# Designing a nanobody against a mycobacterial nuclear transport factor 2 family protein

The target is a nuclear transport factor 2 family protein from Mycobacterium, or possibly one domain of it.

Target sequence: MYSRDELVAAHDHFMEVSQAAQHGGDWDDYCDLFTEDAVYVEHFLGVSHGREEIKKWFIPAMSAWPQMRYPLRWRTFDEQGGLVVFGVGNDMPDVDGNGPYSVESWTLLEYAGDNQWSREEDIYNPDTMLKMLGRWCEAAGIEFPVPPEPQT

Starting nanobody, numbered sequentially along the chain: QVQLVESGGGSVQAGGSLRLSCAASGNTSNTVFFGWFRQAPGKEREGVAALLVVIDYPYYADSVKGRFTVSLDNAKNTVYLQMNSLKPEDTALYYCAAQERGKGWDTDSPKAYGYWGQGTQVTVSA

The predicted pose of the binder on its target:
Amino acid sequence: MYSRDELVAAHDHFMEVSQAAQHGGDWDDYCDLFTEDAVYVEHFLGVSHGREEIKKWFIPAMSAWPQMRYPLRWRTFDEQGGLVVFGVGNDMPDVDGNGPYSVESWTLLEYAGDNQWSREEDIYNPDTMLKMLGRWCEAAGIEFPVPPEPQT
Amino acid sequence: QVQLVESGGGSVQAGGSLRLSCAASGNTSNTVFFGWFRQAPGKEREGVAALLVVIDYPYYADSVKGRFTVSLDNAKNTVYLQMNSLKPEDTALYYCAAQERGKGWDTDSPKAYGYWGQGTQVTVSA
């Protein structure tokens, strides 16, 4: 369906927008990379239908962990399906020298052309993630956060 | 698939203590939070406390922080709410609730909780 070069370029753009959001704390531009009718599958939090529904939970969820970084670790492409599958770290700073504080997640994206994505599915073990974040919060001396309510 | 049964309610004078119990049964392997809610006459149901099960981390409403303690006994699959220094405004029907994976991340909204007990009455006299 899509050439390898186009998928690579689109995913490079996705990662650039993600990195800007990570450092700026503003995930609105990241969410705009989804098509208006996109589906986001987050097996721990649930399934969102449409960009506006994605923004309602995604932005508060990411805002709860402003210190987290998501370095790209590997990726692969399915040109016929228009898919990118990749692994990212979910990395917290090593505030006490007892790190690493990191859990890898896997993401599937379905490309829709024009630097937009019609589907994301995230795969990770939520218990492992929560335990790592609990360790980090204890090390950092902060309370375990609750994300702000979704915006309407 | 989760059943919740509260007990331990009753009447007490202001300054007293009560411990509520919530026996959980069924398949609790997907439970993210156990929550305690309360509803006074003429008021909306409100979150009181919640426990993030995986890391045993408690959350409290500001009105009860320092007075109430939520805990879980994994061996008995029972959630407790220890209520100390009770005040007349704590008078309410108290509910235990469970939030499963895939239902969002919300400690104090009743709509995020899919399983509910029948409630146990707590009455605090002046």

All structures and binding effects here are predictions from computer-modelled interfaces, not measurements.

## 1. K103I+W105I

Problem: What happens when K103I+W105I puts two isoleucines into the binder's CDR3?

Solution: Predicted binding is reduced. The binder's W105 lay against target F44, L45, L130, F144 and P147, whereas isoleucine reaches only F44 and P147. Position 103 stays marginal, and binder G104 loses its backbone hydrogen bond to target L45. Losing the ring or that bond may be the cost, but the two substitutions cannot be separated. The starting design remains the incumbent.

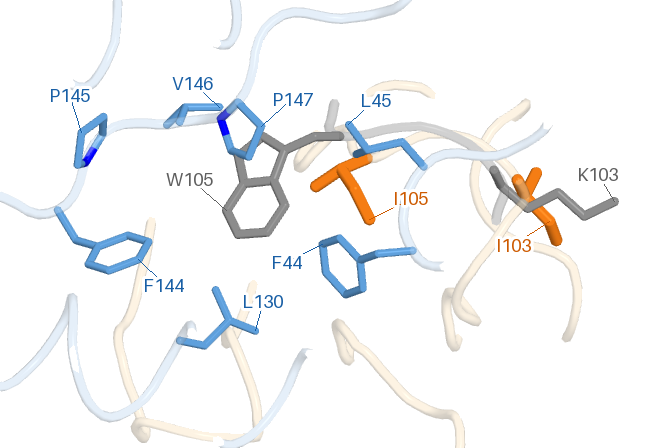
K103I+W105I is shown with target F44, L45, L130, F144 and P147, with old side chains in gray, new ones in orange and target residues in blue. Here and below, any dashes link polar atoms that lie close in one sampled model; some don't hold up in repeat predictions, and the text doesn't count them.

## 2. R101Y

Problem: How does the binder fare with R101Y, which trades a positive charge in CDR3 for an aromatic ring?

Solution: The modelled interaction gets stronger. Arginine touched target F44 and formed a salt bridge with D127. Tyrosine keeps F44, adds P126 and L130, and hydrogen-bonds to D127. Next door, binder G102 gains a backbone hydrogen bond with target H43. Tyrosine probably suits this site because it covers a nonpolar patch while still offering the aspartate a partner. This mutant becomes the incumbent.

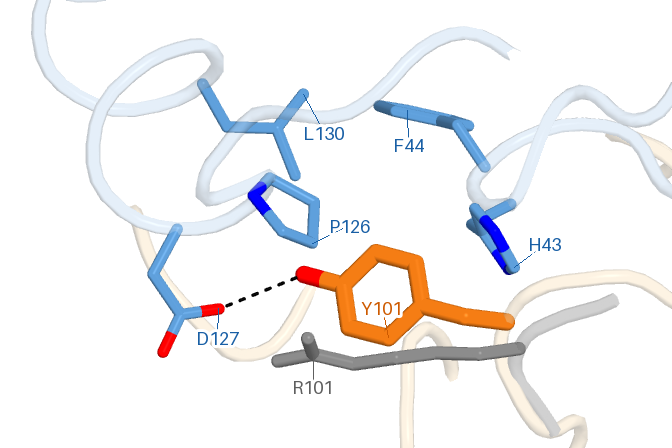
R101Y is shown with target H43, F44, P126, D127 and L130.

## 3. G104I

Problem: What does G104I do by adding a branched side chain to CDR3?

Solution: The substitution is predicted to be harmful. Isoleucine meets target P150, but glycine's backbone hydrogen bond to target L45 disappears. Binder D106 also comes against P150 and E149, bringing two negative charges together. The loop may need glycine's small size and flexibility to sit well, and the incumbent keeps it.

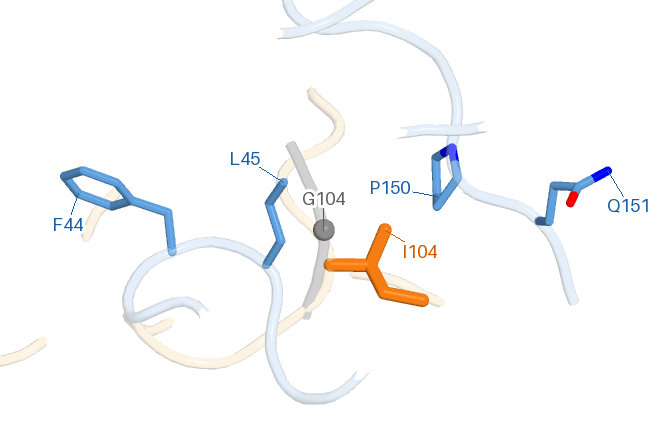
G104I is shown with target F44, L45 and P150.

## 4. W105F+D106E

Problem: W105F+D106E shrinks a ring and lengthens an acid in CDR3. How does it compare with the incumbent?

Solution: It is superior by the score. Phenylalanine holds on to target F44 and P147 while giving up L130 and F144. The binder's D106 only grazed target P147, but the longer glutamate rests against target W57. Binder D108 ends up near target E149, a like-charge pairing the mutant evidently tolerates. The new reach or a better-fitting ring could explain the gain, so neither gets sole credit. Both substitutions are carried forward.

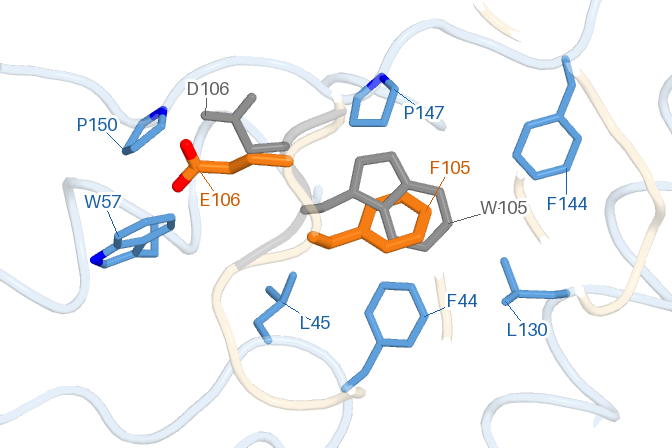
W105F+D106E is shown with target F44, W57, L130, F144 and P147.

## 5. V32A

Problem: What is the effect of trimming a CDR1 side chain with V32A?

Solution: Predicted binding is sharply reduced. Valine only brushed target L130, and alanine makes no lasting contact. So small a loss hardly explains the result, but CDR3 also shifts: binder G104 loses its backbone bond to target L45, and both it and K103 bond to target F44 instead. V32 may support CDR3 from within the binder, and it stays.

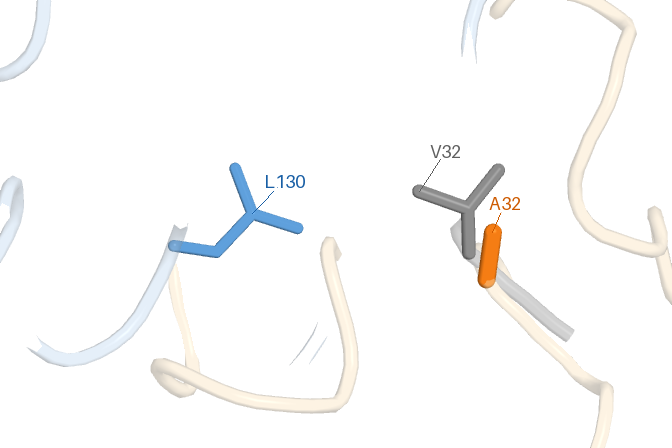
V32A is shown with target L130.

## 6. Y101W

Problem: How does a larger ring in CDR3, introduced by Y101W, affect the design?

Solution: The modelled interaction gets weaker. Tryptophan covers the same target residues as tyrosine, F44, P126 and L130, but makes no hydrogen bond to D127. The extra bulk finds no new partner, which suggests that tyrosine's hydroxyl is part of its value. The incumbent retains Y101.

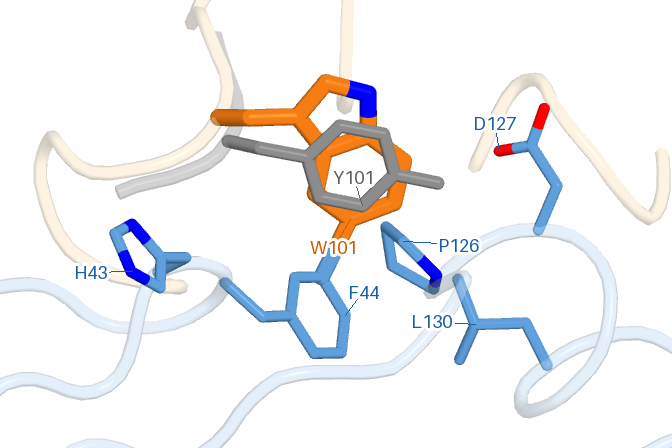
Y101W is shown with target F44, P126, D127 and L130.

## 7. L52V+I55L

Problem: What follows when L52V+I55L exchanges two aliphatic residues in CDR2 for close relatives?

Solution: The mutant is far inferior by the score. Binder L52 sat against target L130 and F144, while the shorter valine only skims L130. At binder position 55, leucine keeps target F144 but trades K131 for G134. This nonpolar surface seems sensitive to side-chain length and branching, though the blame cannot be divided here. Neither substitution is kept.

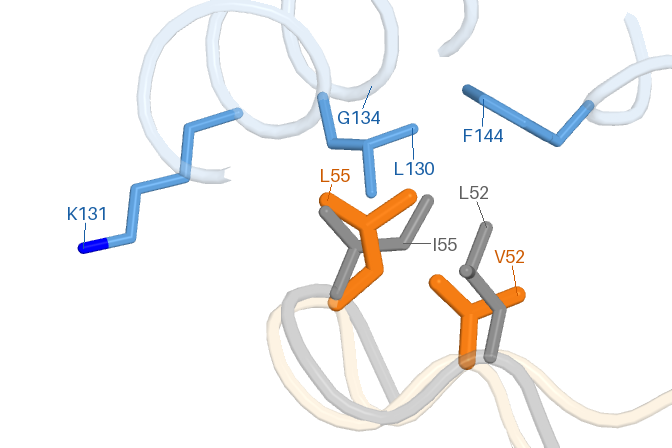
L52V+I55L is shown with target L130, K131, G134 and F144.

## 8. Y59S

Problem: Y59S removes a CDR2 ring but retains a hydroxyl. What is the result?

Solution: The substitution is predicted to be very harmful. Tyrosine lay along target V146 and P147 and hydrogen-bonded to the backbone of P145. Serine manages just a faint touch on V146, and a new contact between binder F105 and target L45 does not compensate. The ring probably both covers the loop and carries the hydroxyl within bonding distance. Y59 stays.

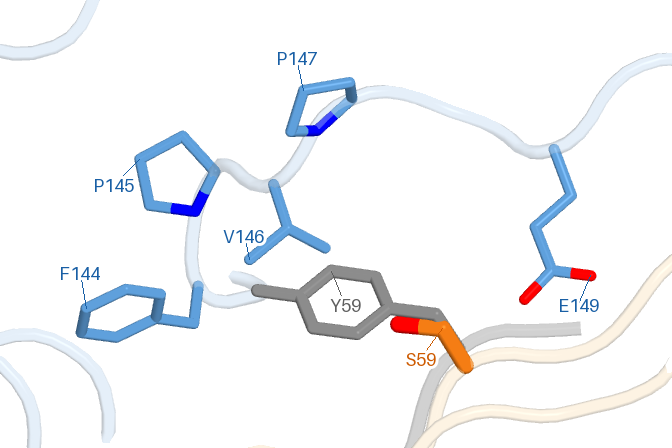
Y59S is shown with target P145, V146 and P147.

## 9. K103S+T107Y

Problem: How does CDR3 respond to K103S+T107Y, with one side chain shortened and another enlarged?

Solution: Predicted binding is essentially unchanged. Serine, like lysine, only grazes target F44 and L45, and tyrosine rests on target P147 as threonine did. Binder Y57 loses its hydrogen bond to the backbone of target F144. Both positions look tolerant, although opposing effects could be cancelling. The incumbent stands.

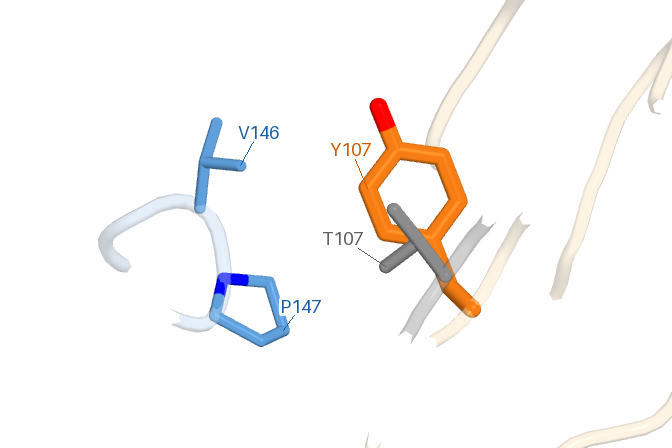
T107Y is shown with target V146 and P147.

## 10. I55L+Y59F

Problem: What comes of I55L+Y59F, which moves a branch and removes a hydroxyl in CDR2?

Solution: The modelled interaction gets weaker. Leucine keeps target K131 and F144 and adds G134. Phenylalanine still covers target V146 and P147 but cannot hydrogen-bond to the P145 backbone. That missing bond is a plausible cause, consistent with Y59S, though I55L may contribute. The mutant is set aside.

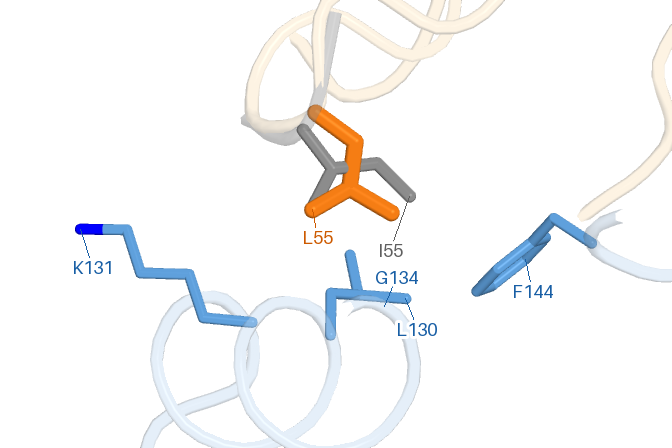
I55L is shown with target L130, K131, G134 and F144.

## 11. L52I+G102L

Problem: What happens with L52I+G102L, one substitution in CDR2 and one in CDR3?

Solution: Predicted binding is greatly reduced, and the mutant has no reliable placement on the target. In the incumbent, L52 touches target L130 and F144, while G102 forms backbone hydrogen bonds with target H43 and F44. A leucine might crowd that close approach, but L52I could also be responsible. Both are discarded.

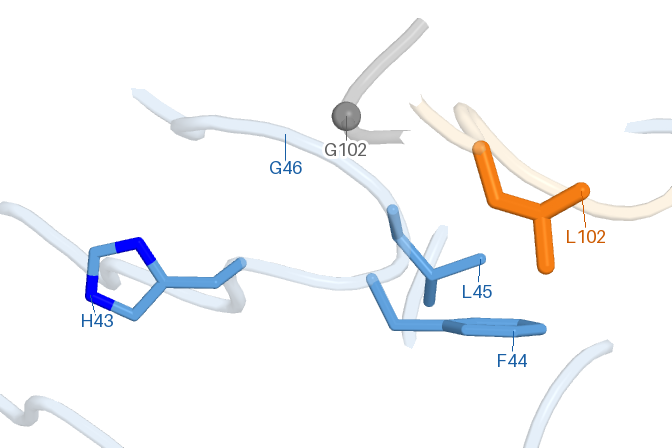
G102L is shown with target H43, F44, L45 and G46, with the mutant laid onto the earlier design's pose.

## 12. V54Y+K103Y

Problem: V54Y+K103Y adds a tyrosine to both CDR2 and CDR3. How does the design fare?

Solution: It is far inferior by the score, and its binding position is uncertain. The incumbent's V54 nestles against target helix residues D127, L130 and K131, whereas K103 lies at the fringe of target F44 and L45. A ring may be too large for the site at 54, but there are no trustworthy new contacts to confirm this. The incumbent is retained.

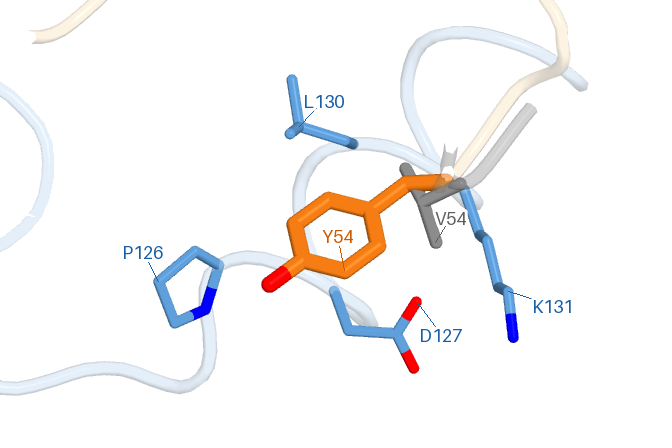
V54Y is shown with target P126, D127, L130 and K131.

## 13. G102Y

Problem: What does G102Y do by placing a second tyrosine beside the binder's Y101?

Solution: The modelled interaction gets much weaker. The new ring meets target F44, P126 and L130 and hydrogen-bonds to D127, the very contacts Y101 makes in the incumbent. Glycine's backbone bonds to target H43 and F44 vanish, as does the bond from binder G104 to target L45. The loop appears to slip out of register to accommodate the ring. G102 stays.

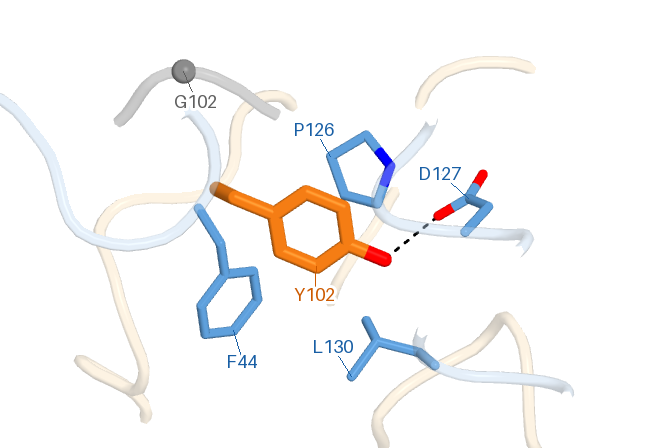
G102Y is shown with target F44, P126, D127 and L130, with the old binder laid onto the new pose.

## 14. G104R

Problem: What is the effect of a long, positive side chain in CDR3, introduced by G104R?

Solution: It is predicted to be very harmful. Arginine keeps glycine's backbone bond to target L45, adds hydrogen bonds to the L45 backbone and S48, and touches L45, W57 and P150. These contacts do not explain the loss. Together with G104I, the result suggests that a side chain here strains or crowds the loop. The incumbent keeps glycine.

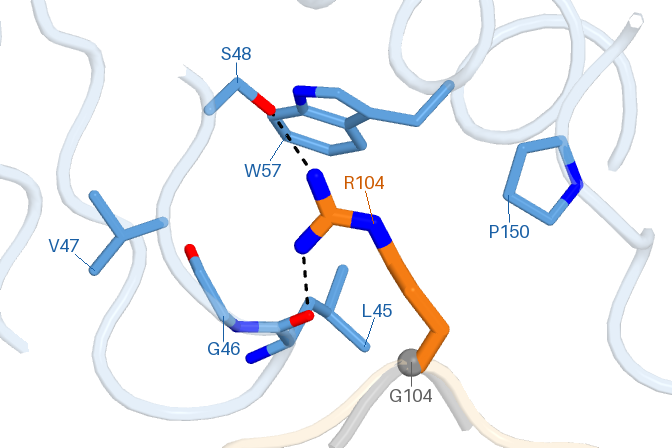
G104R is shown with target L45, S48, W57 and P150.

## 15. V32D

Problem: How does the binder take V32D, which puts a negative charge into CDR1?

Solution: Predicted binding falls steeply, and no dependable bound arrangement emerges. Valine's light touch on target L130 seems too little to account for this. As with V32A, the likelier reading is that the binder needs a nonpolar side chain of valine's size here to support its loops. The substitution is dropped.

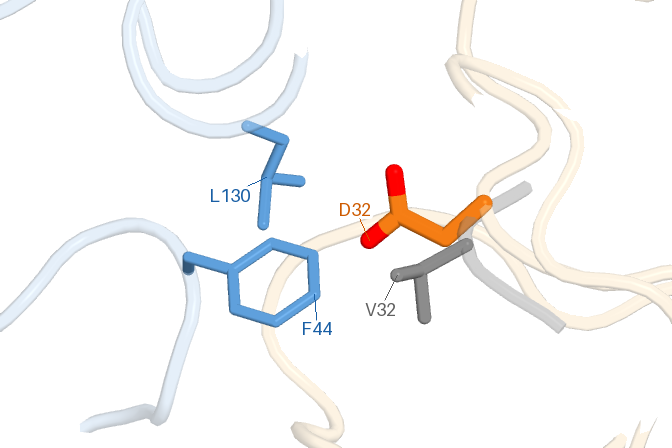
V32D is shown with target F44 and L130.

## 16. Y101N+F105Y

Problem: What results when Y101N+F105Y removes one CDR3 ring and adds a hydroxyl to another?

Solution: The mutant is far inferior by the score and cannot be placed on the target with confidence. In the incumbent, both rings touch target F44, with Y101 also reaching P126, L130 and D127, and F105 reaching P147. Asparagine is probably too small and polar to replace tyrosine, though F105Y may share the blame. Neither is adopted.

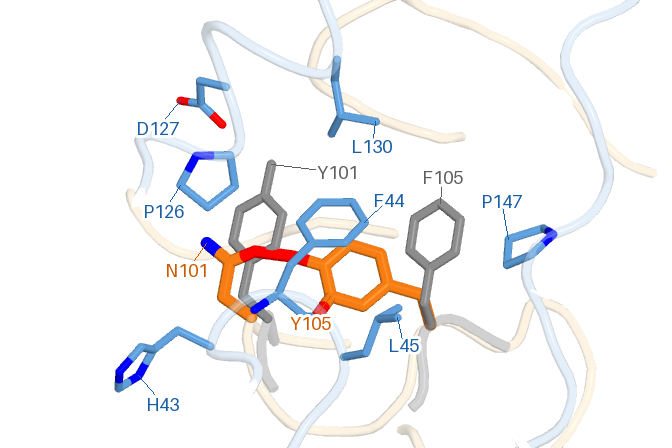
Y101N+F105Y is shown with target F44, P126, D127, L130 and P147.

## 17. F33L

Problem: What does F33L change by replacing a CDR1 ring with an aliphatic side chain?

Solution: The substitution is predicted to be harmless, with no clear benefit. Phenylalanine only brushed target P147, and leucine has no consistent contact, while binder T107 picks up target V146. The ring at 33 seems to add little to the interface. The incumbent stands.

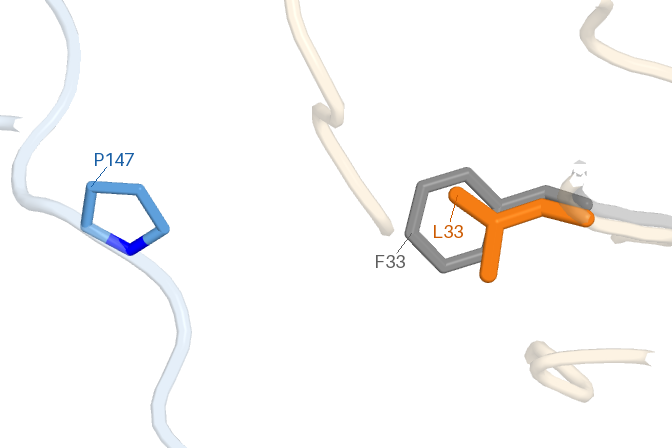
F33L is shown with target P147.

## What this target wants from a binder

The best design carries R101Y+W105F+D106E. It has a confidently modelled interface and is far superior to the start by the score.

Final sequence: QVQLVESGGGSVQAGGSLRLSCAASGNTSNTVFFGWFRQAPGKEREGVAALLVVIDYPYYADSVKGRFTVSLDNAKNTVYLQMNSLKPEDTALYYCAAQEYGKGFETDSPKAYGYWGQGTQVTVSA

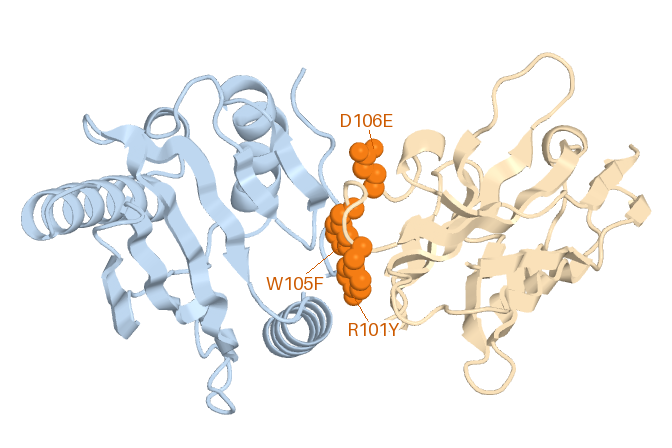
The final complex is shown with the target in pale blue, the binder in pale orange and the side chains that differ from the start as orange spheres.

In the binder's CDR3, the predictions favor tyrosine at 101, covering target F44, P126 and L130 while hydrogen-bonding to D127. They favor glycine at 102 and 104, where the backbone pairs with target H43, F44 and L45. F105 against target F44 and P147 and E106 against target W57 are favored as a pair.

In CDR2, the predictions favor keeping the aliphatic L52, V54 and I55 against the target surface formed by L130, K131 and F144. Binder Y57, never varied, hydrogen-bonds to target E143 and the F144 backbone. Position 59 appears to need both parts of tyrosine, the ring for target V146 and P147 and the hydroxyl for the P145 backbone. In CDR1, valine is favored at 32 despite its slight contact.

Binder positions 33, 103 and 107 accept some variation without predicted gain. The predictions argue against bulky replacements for the two glycines, shrinking or charging V32, reshaping the aliphatic CDR2 residues, and giving up the hydrogen bonds of Y59 and Y101.